# Minibinder designs against a NifU family Fe-S cluster assembly protein

The target was a SUF system NifU family Fe-S cluster assembly protein from the PVC group.

Target sequence: MRSPSEDPYTDAVMRHFRNPRHRRPVPPGEALAEENNPLCGDRIRVTLRLADGVVRGLEYDICGCALSTASASMMSCILNGKTPAEVRRLTALFQRLVAGGEISGKERSELGEVVAFQQIRSYPVRRKCALLPWRALEKALATLDRPAGRGSSKEAGG

Starting binder: MSFREELRRRLRFIYRRYFRGGRRPPEEIRRYIRAYLAEVEREVRRVGDPEIARLYREIKRRLQ

All structures and binding effects described here are computed predictions, not measurements.

## Design 1

With Met1Gln, Tyr32Leu and Ile52Val, the modelled interface improved over the starting binder's, and this design became the incumbent. Tyr32, in the binder's second helix, had lain against target Pro38, Leu39 and Lys128; the smaller leucine kept only Leu39, a natural hydrophobic partner. Gln1 gave up methionine's packing on target Tyr9 and Met14, and position 52 stayed clear of the target. These lost contacts did not explain the gain.

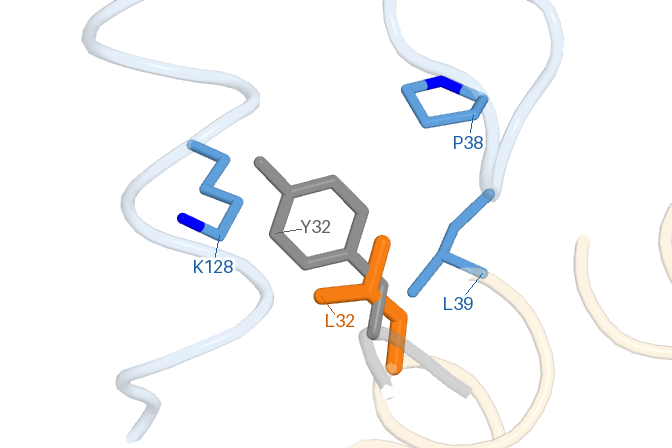
Tyr32Leu beside target Pro38, Leu39 and Lys128, with the old side chain gray, the new one orange and target residues blue. In every panel, a dashed line is a polar contact in that particular model; some don't hold up in repeat predictions, and the text doesn't count them.

## Design 2

Leu7Phe, Arg10Gln, Tyr18Arg and Glu43Ala improved the modelled interface greatly, and all were carried forward. In the binder's first helix, Gln10 kept arginine's packing on target Cys40 and added a hydrogen bond to Asp42, suggesting that a neutral amide suited this spot. Phe7 brushed target Tyr9 and Arg126, while Arg18 lost tyrosine's bond to the target's Pro38 backbone. Binder positions 43 and 39 both lost salt bridges to target Arg126, which now packed against binder Glu39 and Val40. No single replacement could be credited.

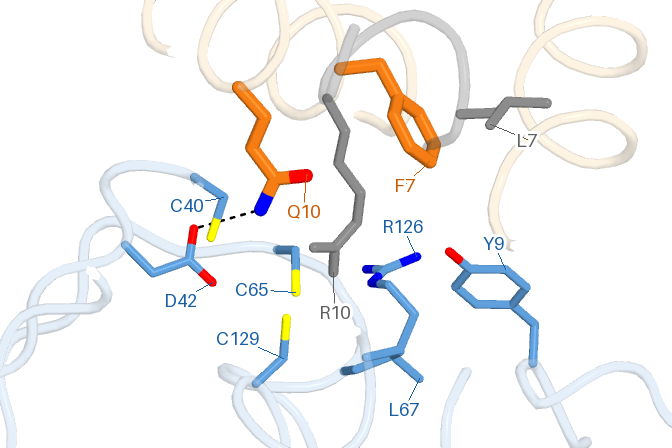
Arg10Gln and Leu7Phe near target Tyr9, Cys40, Asp42 and Arg126.

## Design 3

The modelled interface improved with Phe3Leu, Glu6Gly and Ala53Glu, giving a new incumbent. Leu3 retained target Tyr9 and Met14 but no longer reached Phe17 or Ala66. Gly6 surrendered glutamate's packing on target Cys65 and Ala66 and its bond to the Ala66 backbone. Position 53, in the third helix, never engaged the target. The contacts offered no clear reason for the gain.

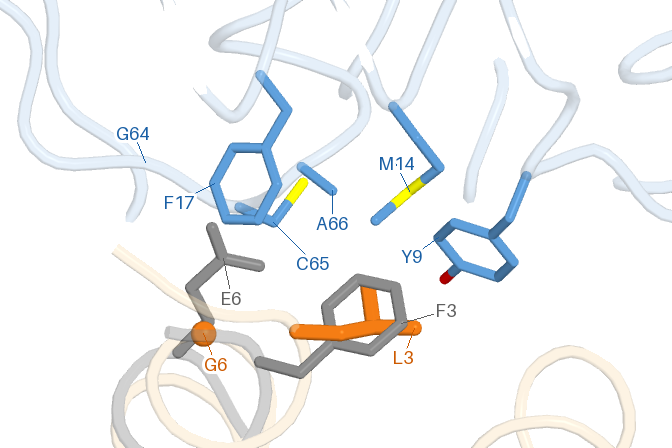
Phe3Leu and Glu6Gly near target Tyr9, Met14, Phe17, Cys65 and Ala66.

## Design 4

Gly6Glu, Phe13Trp, Gly22Glu and Glu39Asp made the modelled interface deteriorate sharply. Binder Glu39 had hydrogen-bonded to the backbone of target Val125 and Arg126; the shorter aspartate kept only the Val125 bond and stopped packing on that residue. Binder Gln1 also lost a bond it had acquired to target Arg23. Added contacts did not compensate: Glu6 regained its earlier partners plus a salt bridge to target Arg126, and Trp13 extended to target Pro38. Glu22 made no contact.

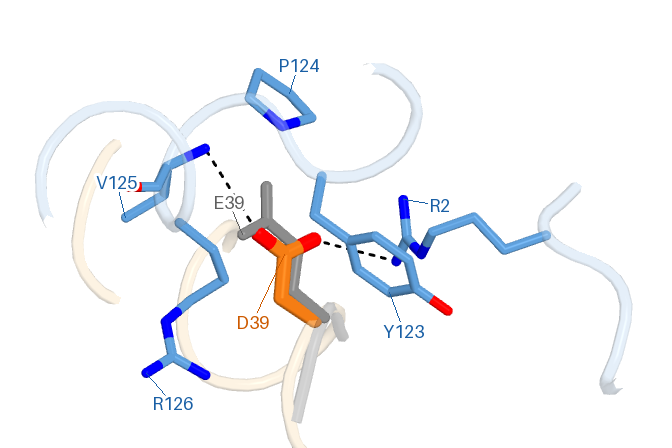
Glu39Asp beside target Tyr123, Val125 and Arg126.

## Design 5

After Arg9Met, Ile14Phe and Leu32Asn, the modelled interface deteriorated severely, and no reliable pose emerged. Binder Arg9 had formed a salt bridge with target Asp42, packed on Cys63 and Gly64, and bonded to the Gly64 backbone. Methionine could supply neither the charge nor that bond. Phe14 added bulk near target Leu39 and Cys40, and Asn32 offered a polar group to hydrophobic Leu39. Any of these might have contributed.

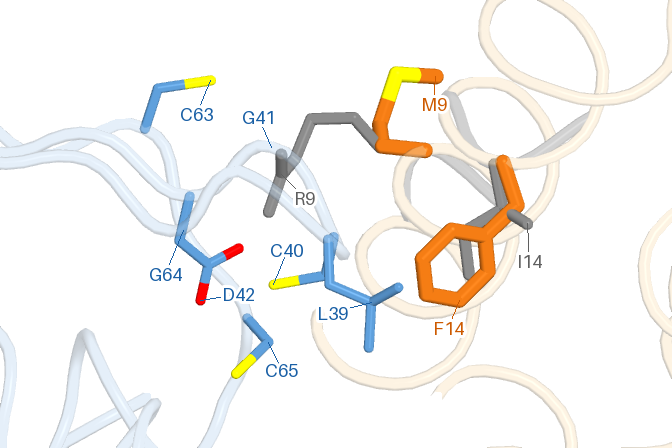
Arg9Met and Ile14Phe laid onto the earlier pose, near target Leu39, Cys40, Asp42 and Gly64.

## Design 6

Gln1Met, Arg18Tyr, Arg20Ala and Arg42Glu brought a large deterioration of the modelled interface, leaving the binder's placement uncertain. In the incumbent, Gln1 rested on target Phe17 and hydrogen-bonded to Arg23, a bond methionine's side chain was poorly equipped to keep. The three binder arginines had touched the target lightly or not at all, although removing them made the binder much less positive.

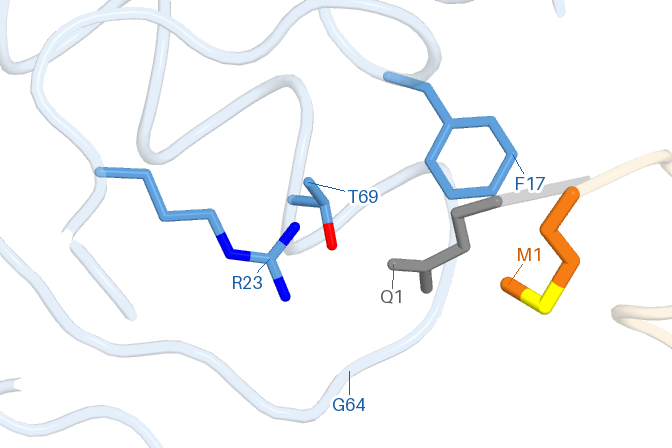
Gln1Met near target Phe17 and Arg23.

## Design 7

The modelled interface deteriorated markedly with Gln1Ser, Phe13Ser, Ile33Met and Arg42His. Binder Phe13 had covered target Leu39, Cys40 and Gly41, whereas the small, polar serine held no lasting contact. Ser1 lost target Phe17 and Arg23, and binder Gln10 lost its bond to Asp42. His42 made no contact. Met33 packed more fully on target Leu39, and binder Arg17 and Arg18 found bonds to the target's backbone, apparently too little to offset the losses.

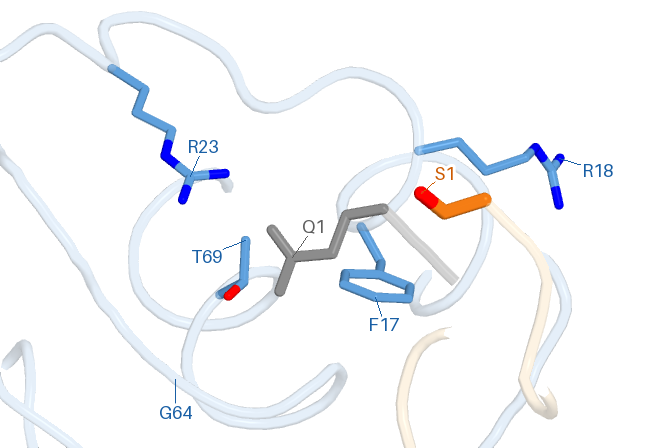
Gln1Ser near target Phe17, Arg18 and Arg23.

## Design 8

Combining Gln1Met, Gln10Asn, Arg18Tyr and Leu32Tyr caused the modelled interface to deteriorate steeply, with no dependable pose. Asn10 retained an amide but was one carbon shorter, perhaps too short to span target Cys40 and Asp42. The other three replacements restored starting residues, removing the amide at position 1 and returning aromatic bulk near target Pro38 and Leu39.

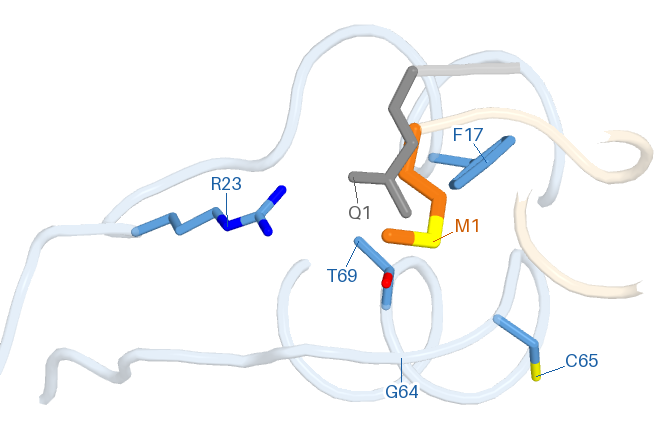
Gln1Met laid onto the earlier pose, near target Phe17 and Arg23.

## Design 9

With Gln1Met, Leu3Trp, Phe13Arg and Tyr36Phe, the modelled interface deteriorated substantially. The binder shifted: Arg13 left phenylalanine's patch on target Leu39 to Gly41, salt-bridged to Asp42 and packed on Cys63 to Cys65. Binder Arg9 lost its packing on target Cys63 and Gly64, and Gln10 left Cys40, suggesting that the new arginine had pulled the helix out of register. Met1 lost its contacts, Trp3 traded target Met14 for Asp7, and Phe36 added Leu39 and Arg126 to its contact with Val125.

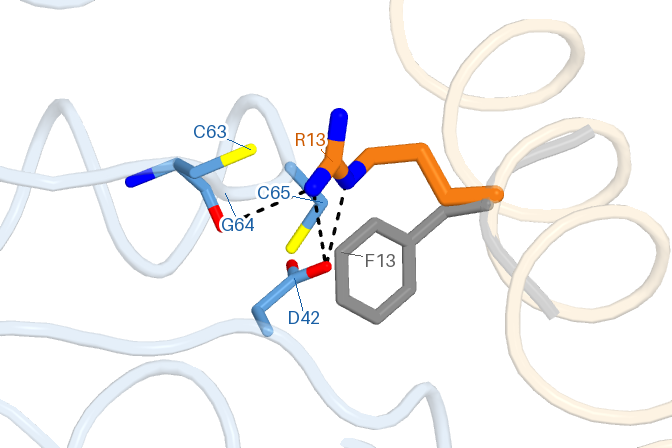
Phe13Arg with the old binder laid onto the new pose, near target Asp42, Cys63, Gly64 and Cys65.

## Design 10

Arg9Pro, Phe13Leu and Glu39Asp led to a major deterioration of the modelled interface, and the binder could not be placed with confidence. Proline removed the charged partner of target Asp42 and probably strained the binder's first helix. Leu13 offered less surface to the target's Cys40 loop, while Asp39 had less reach toward the backbone of target Val125 and Arg126.

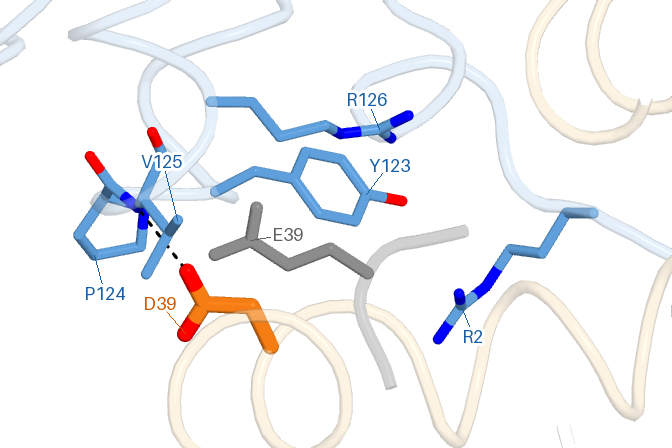
Glu39Asp near target Tyr123, Val125 and Arg126.

## Design 11

The modelled interface deteriorated with Phe7Leu, Leu32Lys and Glu39Asp, though less steeply. This time Asp39 kept both backbone bonds and gained a salt bridge to target Arg2, but again lost its packing on Val125. Glutamate's extra methylene therefore seemed to matter for packing as well as reach. Lys32 still lay on target Leu39, bringing a charge near a hydrophobic side chain, and Leu7 lost a slight contact with target Tyr9.

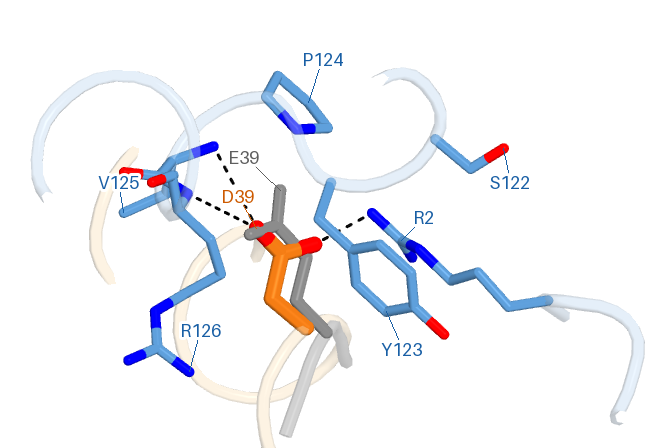
Glu39Asp near target Arg2, Tyr123, Val125 and Arg126.

## Design 12

Ser2Val, Arg18Tyr and Leu32Val made the modelled interface deteriorate considerably. Yet each added contacts: Val2 packed on target Phe17, Tyr18 bonded to the Pro38 backbone and touched Leu39, and Val32 reached Val125 as well as Leu39. Elsewhere, binder Gln1 lost target Phe17 and Arg23, and Arg9 stopped packing on Gly64. The new contacts may have come at the expense of more useful ones.

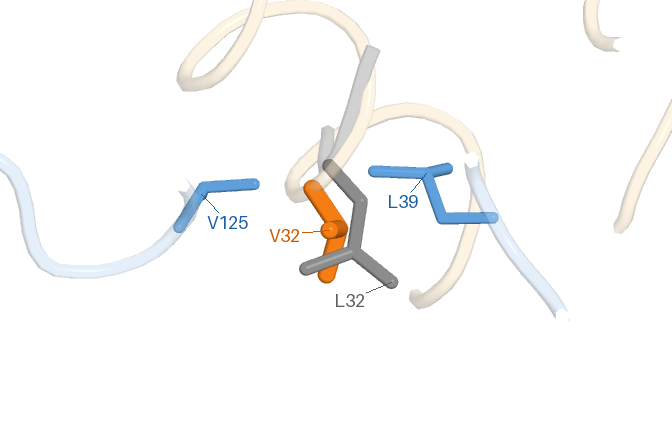
Leu32Val beside target Leu39 and Val125.

## Design 13

A large deterioration of the modelled interface followed Gln1Asn, Arg9Leu, Arg18Asn and Leu32His. No pose was trustworthy. Leucine, like methionine before it, could not reproduce Arg9's polar links to target Asp42 and Gly64. Asn1 shortened the amide that had reached target Arg23, His32 was a more polar partner for Leu39, and Asn18 replaced a residue that only grazed Pro38.

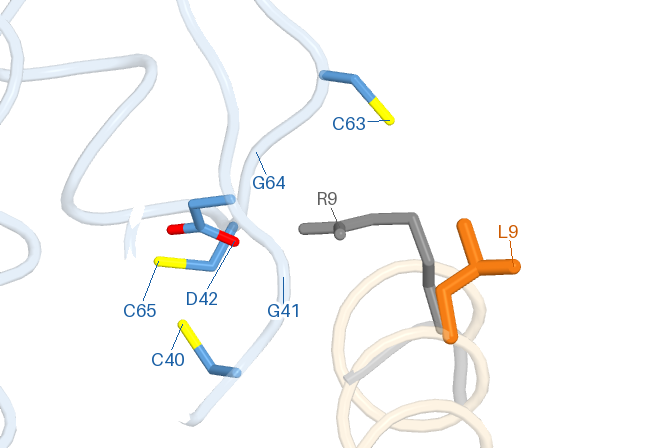
Arg9Leu laid onto the earlier pose, near target Asp42, Cys63 and Gly64.

## Design 14

With Leu3Val, Arg9Leu, Arg18Phe and Val40Leu, the modelled interface deteriorated heavily and the pose was unresolved. Val3 offered less reach toward target Tyr9 and Met14, while Phe18 and Leu40 altered the shapes facing target Pro38 and Arg126. Every design lacking binder Arg9 had lost a dependable pose, which pointed to its importance, although it was never replaced alone.

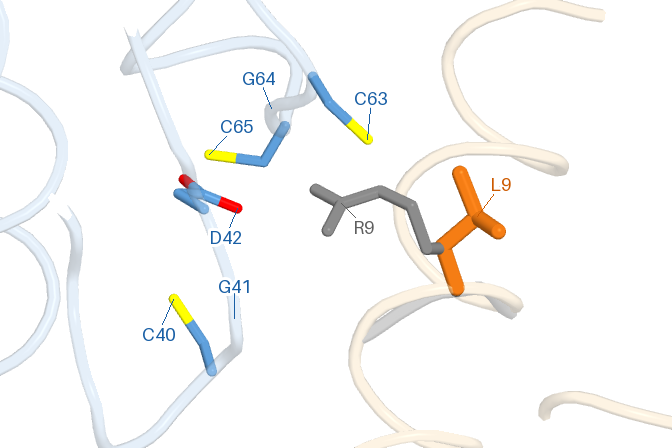
Arg9Leu laid onto the earlier pose, beside target Asp42 and Cys63 to Cys65.

## Design 15

Leu3Phe, Arg16Glu, Ala35Leu and Arg57Glu improved the modelled interface, and this design replaced the incumbent from Design 3. Phe3 regained target Phe17 and Ala66 while keeping Tyr9 and Met14, a patch well suited to an aromatic ring. Design 3 may thus have gained despite its leucine. Leu35 packed on target Val125, which alanine had only skimmed. Neither new glutamate touched the target, and binder Arg9 lost its packing on Gly64. Fuller hydrophobic packing was a plausible explanation, though the reduced positive charge could also have contributed.

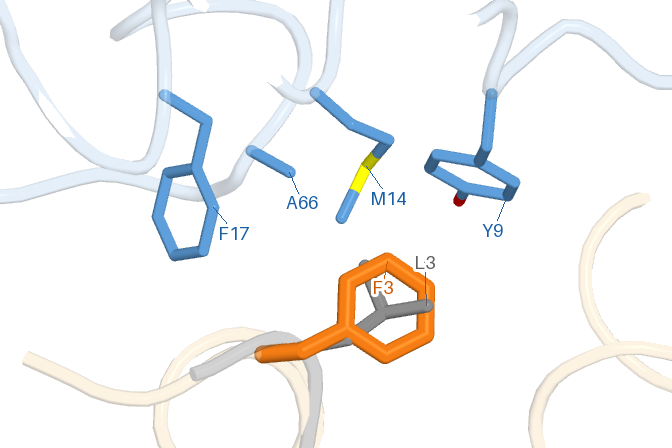
Leu3Phe against target Tyr9, Met14, Phe17 and Ala66.

## Design 16

The modelled interface deteriorated drastically with Gln1Met, Gln10Phe and Arg18Tyr, and no convincing pose remained. In the new incumbent, Gln10 packed on target Cys40 and Cys65 and bonded to Asp42, while Gln1 bonded to target Thr69 and the Gly64 backbone. Both amides gave way to nonpolar side chains, and Phe10 may also have crowded the cysteines. Tyr18 replaced only a glancing contact with target Pro38.

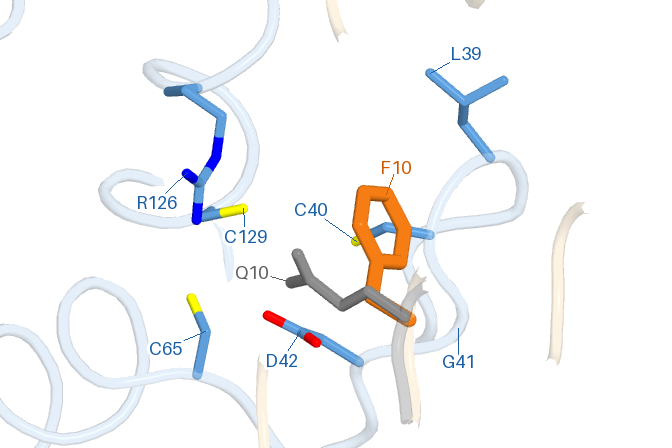
Gln10Phe laid onto the earlier pose, near target Cys40, Asp42 and Cys65.

## Design 17

Gln1Met, Gly6Tyr, Phe13Thr and Ile33Arg produced a severe deterioration of the modelled interface, without a credible pose. Binder Gly6 had sat close to target Gly64 and Cys65, where a tyrosine ring might not fit, although glutamate had been accommodated earlier. Met1 lacked glutamine's amide, Thr13 removed the ring covering the target's Cys40 loop, and Arg33 put a charge beside target Leu39.

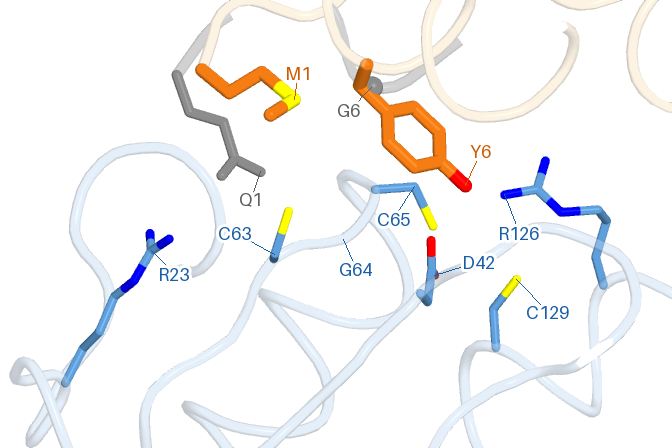
Gly6Tyr and Gln1Met laid onto the earlier pose, near target Arg23, Gly64 and Cys65.

## Design 18

After Ser2Gly, Ile14Phe and Arg46Ser, the modelled interface deteriorated sharply, and the binder's position was again uncertain. Ser46 could not keep arginine's salt bridge to target Asp7, and Gly2, near target Phe17, may have loosened the binder's N-terminus. Both designs with Phe14 had lost a reliable pose, hinting at limited room beside target Leu39 and Cys40.

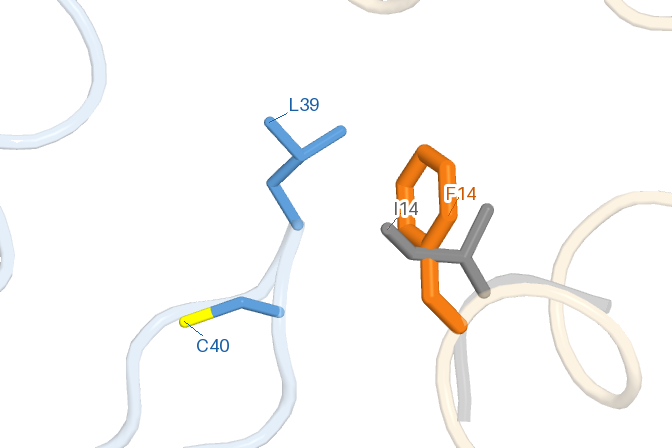
Ile14Phe laid onto the earlier pose, beside target Leu39 and Cys40.

## Design 19

With Gln1Tyr, Phe7His, Val40Ile and Arg42Met, the modelled interface deteriorated greatly. Tyr1 still packed on target Phe17 but lost the bonds to Gly64 and Thr69, the most evident cost. His7 and Ile40 preserved their predecessors' contacts. Met42 removed a positive charge near target Arg2 and packed on Asp7, which did not rescue the combination.

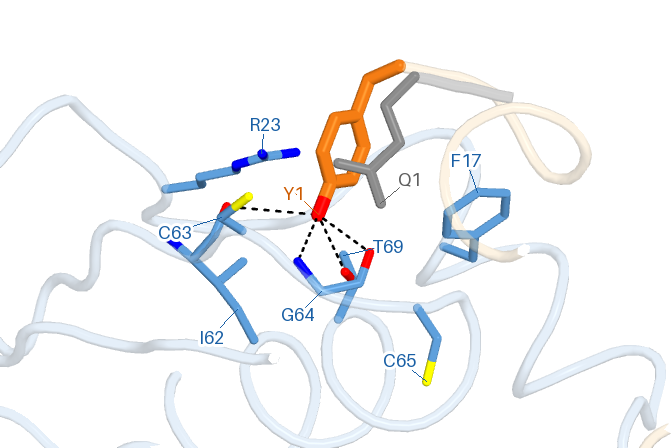
Gln1Tyr near target Phe17, Gly64 and Thr69.

## The best design

Design 15 was the best overall, carrying forward the gains of Designs 1, 2 and 3. Its interface was confidently modelled and greatly improved over the start.

Final binder: QSFREGFRRQLRFIYERRFRGGRRPPEEIRRLIRLYLAEVERAVRRVGDPEVERLYEEIKRRLQ

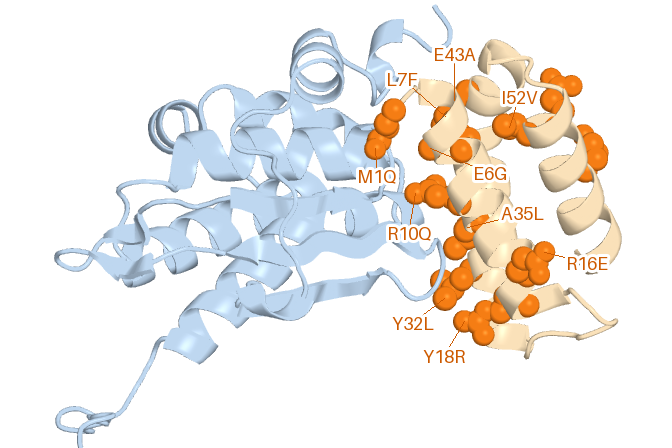
The final complex, with the target pale blue, the binder pale orange and side chains that differ from the start shown as orange spheres.

## What the target wants from a binder

Replacements always came in groups, so preferences at single positions remain inferences. On the binder's first helix, the predictions favored Arg9 to bond to the target's Gly64 backbone, Gln10 to link Cys40, Cys65 and Asp42, and Phe13 to cover Leu39 to Gly41. Near the N-terminus, they favored an amide of glutamine's length at position 1, bonding to target Gly64 and Thr69, and a hydrophobic residue, preferably Phe3, on target Tyr9, Met14 and Phe17.

On the second helix, they favored Leu32 on target Leu39, with Leu35, Tyr36 and Val40 packing around target Val125 and Arg126. Glu39 supplied a carboxylate with the length both to pack there and to bond to the backbone, and Arg46 paired with target Asp7.

The predictions disfavored designs that replaced binder Gln1, Arg9, Gln10 or Phe13, shortened Glu39, made position 32 polar, or placed aromatic rings at 6, 14 or 18. Extra contacts were no guarantee of improvement, and several designs that gained them also lost some of these central ones.